# Antibody Fv design against a DUF433 domain-containing protein

Target, a DUF433 domain-containing protein from candidate division MSBL1: MSETVKEAKIVKDEKMGGAARLEGTRVRVMDIVKKYEILGYSAEEISQAFGVSVKDVFDALSYYQDHREEVRSEIREQRDFVEKYRSSAET

Starting Fv: VH: EVQLVESGGGLIQPGGSLRLSCVVSGFTVSSYSISWIRQAPGKGLEWVSVIVSRGGTKYADSVKGRFTISRDSSQNTLYLQMNSLRAEDTAVYYCARLLPPLAAWGQGTLVTVSS VL: DIQMTQSPSPLSASVGDRVTITCQASQDISTDLNWYQQKPGKAPKLLIHDASNLQAGVPSRFSGSGSGTDFTFTISSLQPEDIATYYCQQDDLYPLTFGGGTKVEIK

The site is mostly helical and surrounds the target's G40, Y41 and S42 loop. The starting heavy chain (HC) covers this loop and nearby Y36, E45, Q48 and A49, while the light chain (LC) meets K34, K35, L39, Q78 and V82.

Binder residues carry an HC or LC prefix, and unprefixed residues belong to the target. Numbering is sequential along each chain. All structures and binding effects here are computed, and none has been measured.

## Candidate 1

HC S33K/HC L99I/LC D32Q is strongly disfavored by the calculation relative to the starting Fv, the current lead. In the lead, HC S33 (CDR-H1) and HC L99 (CDR-H3) rest against Y41, and LC D32 (CDR-L1) forms salt bridges with K34 and K35. The candidate cannot be placed reliably, so crowding near Y41 and lost charge pairing are only possible causes.

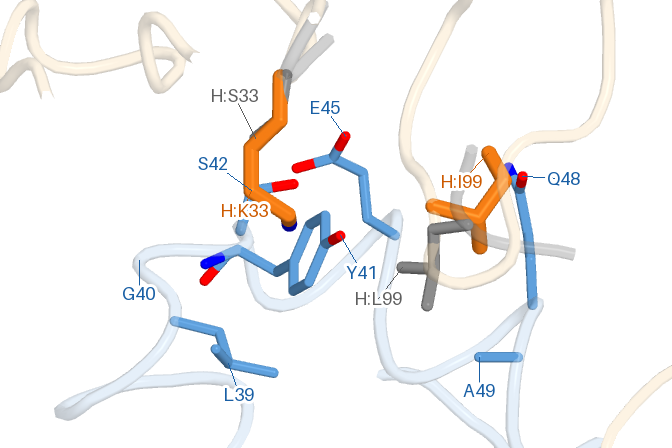
HC S33K/HC L99I overlaid on the lead's pose near Y41 and E45, with old side chains gray, new ones orange and target residues blue. Only one of the repeated predictions is pictured each time, with dashes for its possible hydrogen bonds; a bond that most other predictions lack is treated as absent in the text.

## Candidate 2

HC V52R/HC A103T is predicted to be very harmful. HC V52 in CDR-H2 lies against G40, whereas HC A103 in CDR-H3 has no stable contact. No dependable complex emerges, perhaps because a long, charged arginine fits poorly so near the target backbone.

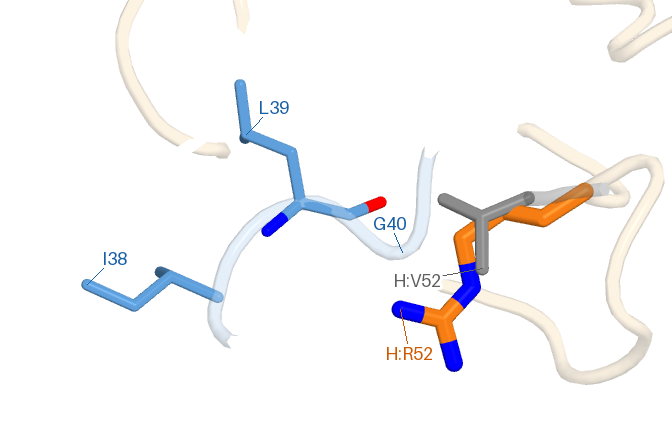
HC V52R beside I38, L39 and G40.

## Candidate 3

By the model, HC R54L/HC L99Y is much less likely to bind. HC R54 in CDR-H2 hydrogen-bonds to Y36 and the G40 backbone, but leucine, with no polar side-chain group, keeps no lasting contact. HC Y99 meets E45 and Q48, giving up Y41 and A49. Hydrogen bonds to S42 and Q78 also disappear, suggesting a widespread disturbance.

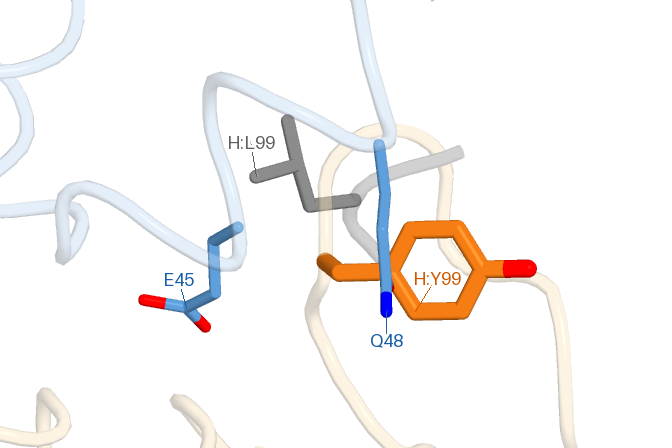
HC L99Y near E45 and Q48, with the lead overlaid on the new pose.

## Candidate 4

The calculation heavily disfavors HC S33Y/HC P100F. Aromatic rings replace a small serine against Y41 and a CDR-H3 proline that grazes Q48 and A49. Added bulk or an altered loop shape could be responsible, but the binding mode is unresolved.

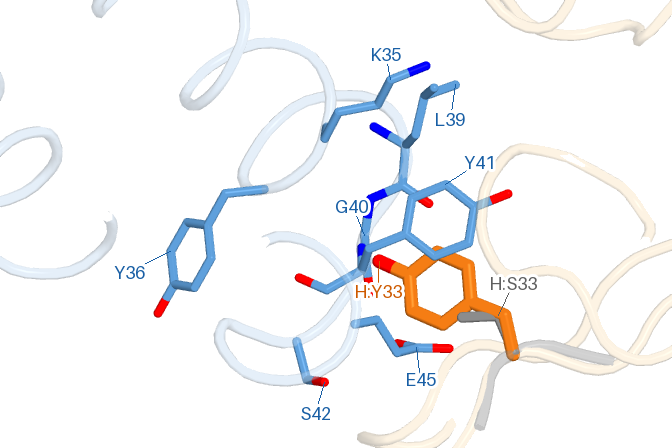
HC S33Y overlaid on the lead's pose near G40, Y41 and E45.

## Candidate 5

HC S33P/HC V52T is far less likely to bind, according to the model, which finds no convincing placement. Proline lacks an amide hydrogen and may break the backbone hydrogen bond from HC S33 to E45. Threonine, meanwhile, puts a hydroxyl where valine offers G40 a nonpolar surface.

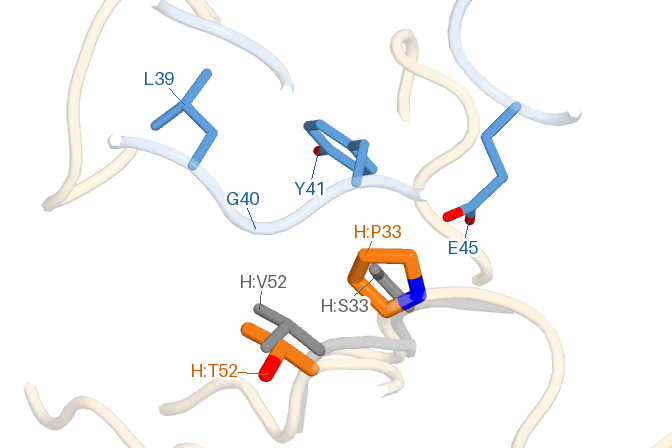
HC S33P/HC V52T overlaid on the lead's pose beside G40, Y41 and E45.

## Candidate 6

HC S33Y/HC L99H is predicted to do considerable harm. Both original residues contact Y41, and the leucine also reaches E45 and A49. Rings at both positions may overfill this space, though the modelled complex is too uncertain to show it.

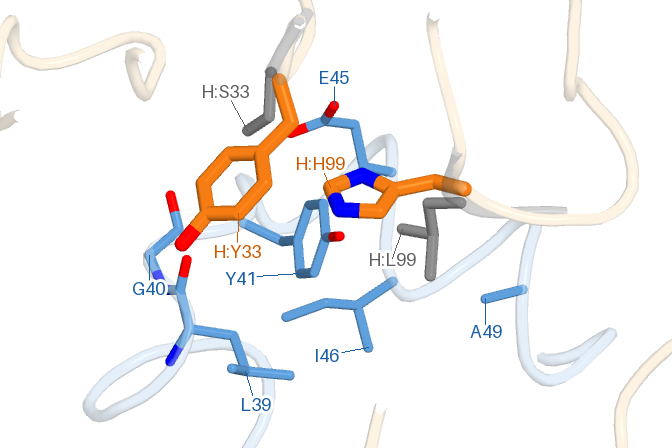
HC S33Y/HC L99H overlaid on the lead's pose around Y41, E45 and A49.

## Candidate 7

HC S53K/LC D28N is sharply disfavored by the calculation. HC S53 in CDR-H2 hydrogen-bonds to E45 and the S42 backbone, a close arrangement that lysine probably cannot reproduce. LC D28 in CDR-L1 bonds to Q78 through its backbone, which asparagine could in principle retain. Without a trustworthy structure, the cause stays open.

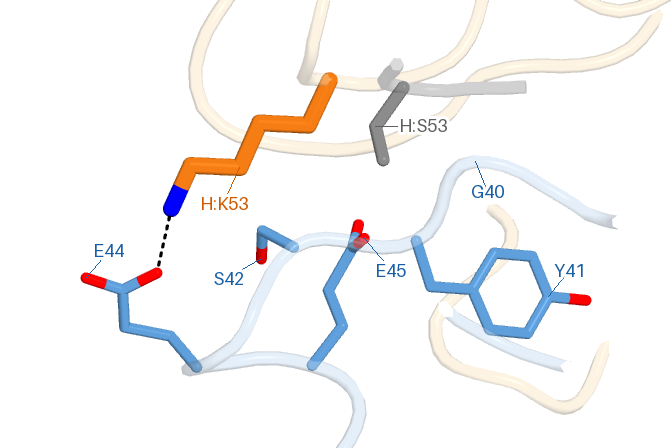
HC S53K near S42, E44 and E45.

## Candidate 8

HC L99A/HC L102D is predicted to be harmless but no help, so the starting Fv remains the lead. HC A99 keeps Y41 while losing E45 and A49. HC D102 in CDR-H3 brushes Q48, where leucine has no stable contact, and LC D92 loses its hydrogen bond to Q78. Leucine's full reach at HC 99 appears dispensable here.

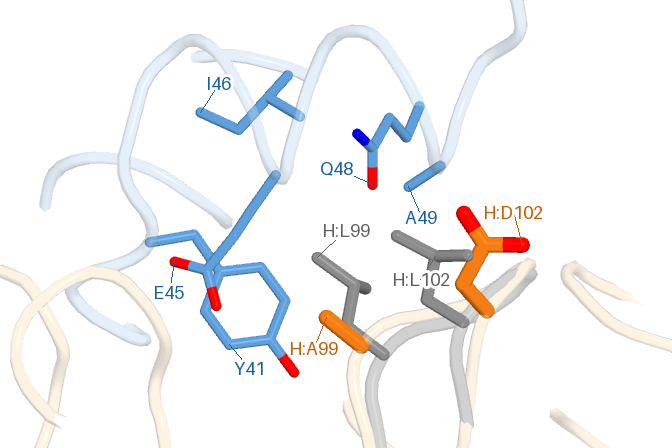
HC L99A/HC L102D facing Y41, E45, Q48 and A49.

## Candidate 9

LC S30Y/LC L93G is favored by the calculation and becomes the current lead. In CDR-L1, serine only skims R28 and D31, whereas LC Y30 hydrogen-bonds to R28 and lies against R28 and Q78. In CDR-L3, glycine gives up only glancing contacts. Tyrosine's reach and hydroxyl plausibly help, although neither mutation is tested alone.

Elsewhere, HC Y32 gains Q48, HC L99 gains K35 and HC P101 moves from Q48 to A49, while LC D32 loses its salt bridge to K35.

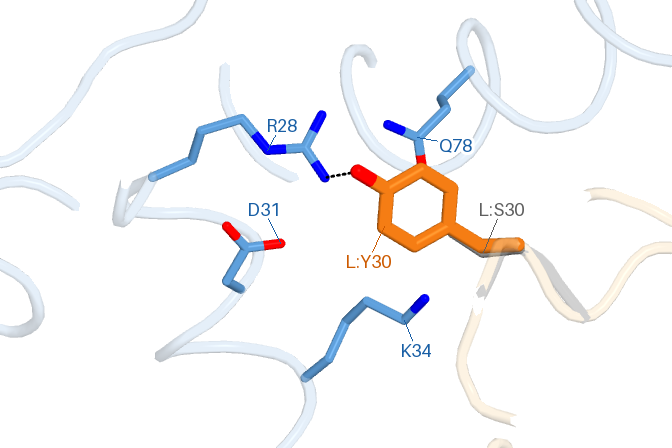
LC S30Y near R28, D31 and Q78, with the earlier binder overlaid on the new pose.

## Candidate 10

HC S31D/HC L102I is less likely to bind than the current lead, by the model. HC 31 in CDR-H1 stays at the fringe of S42 and E45, while isoleucine loses the contact that HC L102 now makes with Q48. That loss may outweigh an added hydrogen bond from HC S33 to E45 and the restored salt bridge from LC D32 to K35.

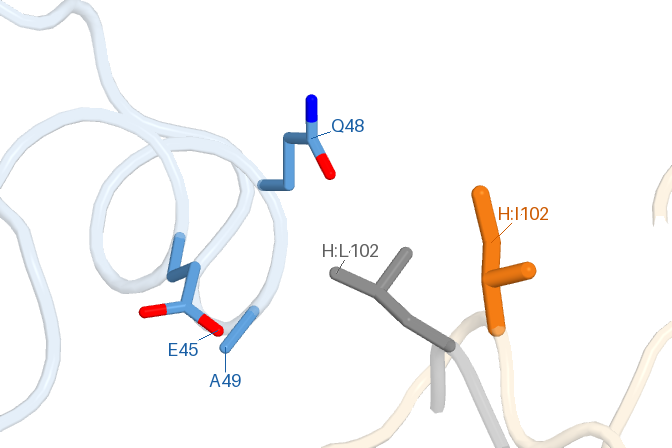
HC L102I beside E45, Q48 and A49.

## Candidate 11

LC D28P/LC L96F is predicted to be helpful, and both mutations are carried forward. LC P28 settles against V82, which aspartate only grazes. LC F96 in CDR-L3 reaches L39, where leucine makes no consistent contact, and HC R54 regains its backbone hydrogen bond with G40. Better coverage of hydrophobic target residues is a likely explanation.

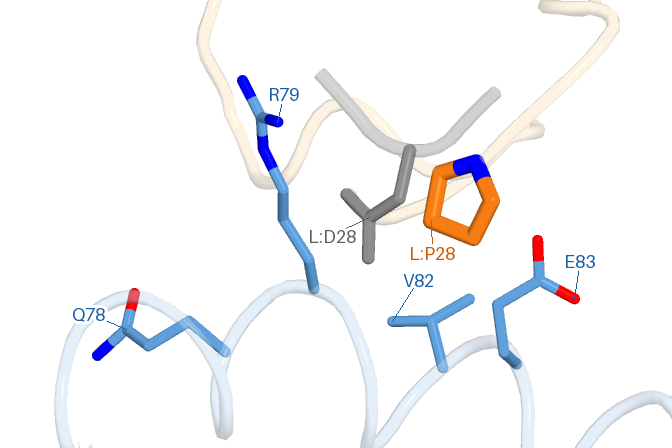
LC D28P near Q78, R79, V82 and E83.

## Candidate 12

The calculation is indifferent to HC Y32R/HC P100A, and the lead stays. Like tyrosine, arginine in CDR-H1 contacts E45 and hydrogen-bonds to Q48, but its charge yields no salt bridge. HC 100 remains marginal to A49. HC L102 loses A49 and HC R54 its backbone bond with G40, at no evident net cost.

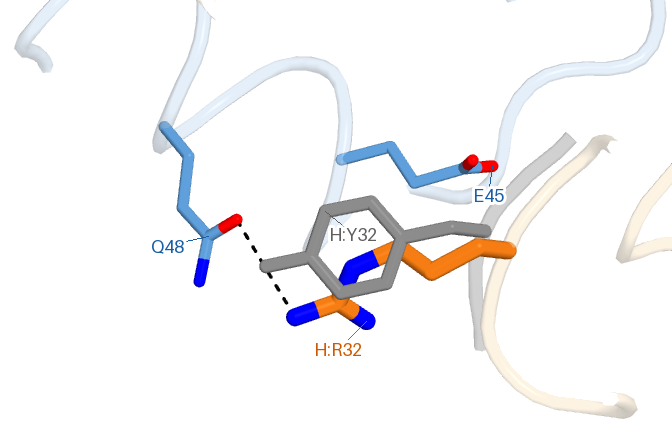
HC Y32R next to E45 and Q48.

## Candidate 13

HC S31Q/HC L99Y is predicted to be harmful. HC 31 remains peripheral, while HC Y99 keeps E45 and A49 but loses K35 and Y41. HC L102 also leaves A49. Tyrosine at HC 99 misses Y41 in candidate 3 as well, suggesting that it sits poorly here.

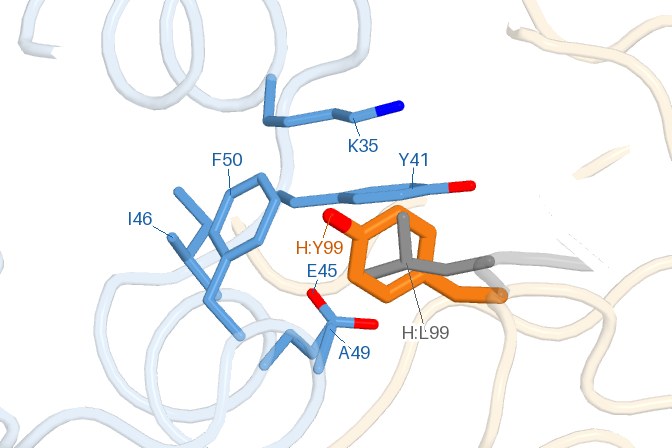
HC L99Y among K35, Y41, E45 and A49.

## Candidate 14

The model makes HC Y32Q/HC V52W much less likely to bind and cannot settle on its orientation. Glutamine removes the ring that covers E45 and Q48. Tryptophan may be too large beside L39 and G40, even though valine touches them only lightly in this lead.

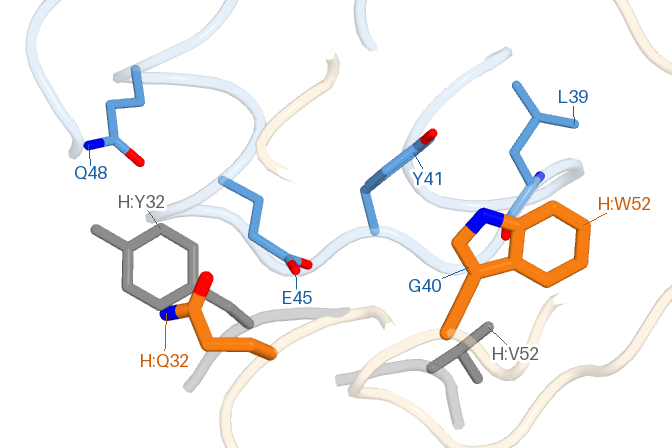
HC Y32Q/HC V52W near L39, G40, E45 and Q48.

## Candidate 15

The calculation favors HC S33A/LC T31I/LC D92V, which becomes the current lead. HC A33 preserves the Y41 contact and the backbone hydrogen bond to E45. LC 31 in CDR-L1 has no stable contact before or after. In CDR-L3, LC V92 trades salt bridges with K34 and R79 for light contact with hydrophobic I38 and L39.

HC V52 closes onto G40, while HC R54 leaves it and HC S53 loses its bond to S42. These contacts do not readily explain the gain.

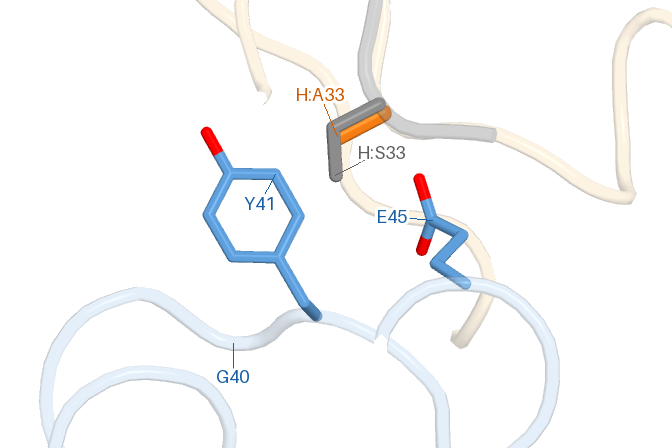
HC S33A beside G40, Y41 and E45.

## Candidate 16

HC V52I/HC L99F is predicted to be neutral and is not kept. Isoleucine retains G40, and phenylalanine keeps all of leucine's partners while adding I46. A ring can therefore fit at HC 99, hinting that tyrosine's difficulty lies in its hydroxyl.

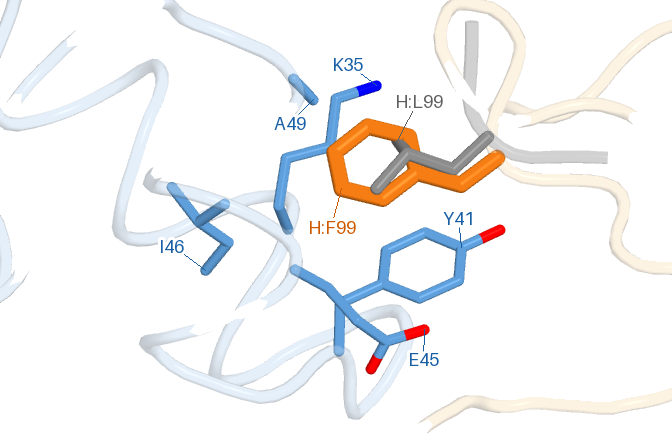
HC L99F among K35, Y41, E45, I46 and A49.

## Candidate 17

HC S31L/HC A33F/LC P28Q is strongly disfavored by the calculation, with no reliable placement. In the lead, HC S31 skims S42 and E45, HC A33 sits against Y41, and LC P28 now rests on E83. Bulk at HC 33 is again a suspect, though the other mutations may contribute.

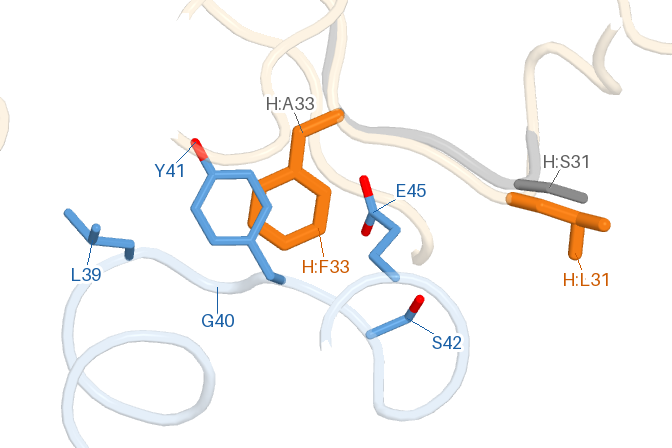
HC S31L/HC A33F overlaid on the lead's pose near Y41, S42 and E45.

## Candidate 18

LC Q27L/LC P28Y/LC F96I is less likely to bind, by the model. LC 27 loses a faint contact with R79, LC Y28 meets Q78 instead of E83, and LC I96 scarcely reaches L39. LC Y30 still touches R28 but loses its hydrogen bond and its Q78 contact. A salt bridge gained between LC D91 and K35 apparently does not compensate.

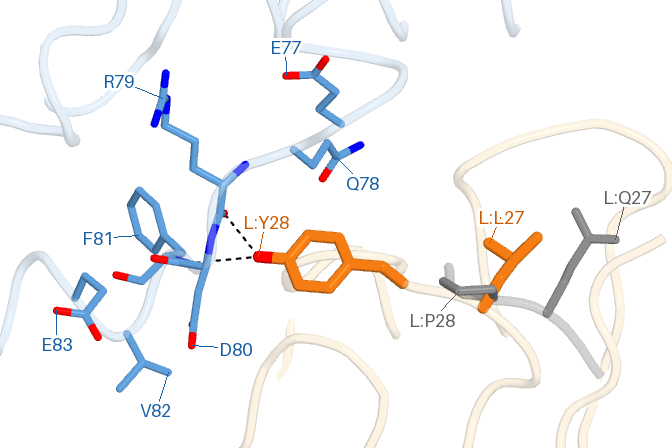
LC Q27L/LC P28Y near Q78, R79, V82 and E83.

## Final design

Candidate 15 is the best overall and, by the model, far more likely to bind than the start. It carries HC S33A/LC D28P/LC S30Y/LC T31I/LC D92V/LC L93G/LC L96F. Its interface is confidently predicted and includes a framework hydrogen bond from LC T69 to R86.

Final Fv: VH: EVQLVESGGGLIQPGGSLRLSCVVSGFTVSSYAISWIRQAPGKGLEWVSVIVSRGGTKYADSVKGRFTISRDSSQNTLYLQMNSLRAEDTAVYYCARLLPPLAAWGQGTLVTVSS VL: DIQMTQSPSPLSASVGDRVTITCQASQPIYIDLNWYQQKPGKAPKLLIHDASNLQAGVPSRFSGSGSGTDFTFTISSLQPEDIATYYCQQDVGYPFTFGGGTKVEIK

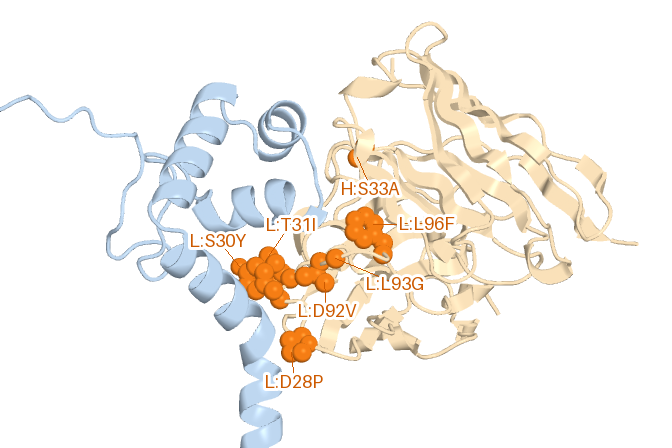
The final complex, with the target pale blue, the binder pale orange and side chains that differ from the start as orange spheres.

## What this target wants

Around Y41 and E45, the predictions favor a close heavy-chain fit: a small serine or alanine at HC 33, valine or isoleucine at HC 52, and a nonpolar HC 99 that keeps touching Y41, as leucine, alanine and phenylalanine do. HC R54 and HC Y32 supply hydrogen bonds to Y36 and Q48, respectively, and HC P101 and HC L102 cover A49.

On the light chain, they favor tyrosine at LC 30 reaching R28, proline at LC 28 by V82 and E83, and aromatic LC Y94 and LC F96 around L39. LC D32 keeps its salt bridge to K34, whereas an acid at LC 92 appears unnecessary.

The predictions argue against large residues or proline at HC 33, arginine, tryptophan or threonine at HC 52, lysine at HC 53, leucine at HC 54 and tyrosine at HC 99. Every candidate combines mutations, so each of these preferences is an inference.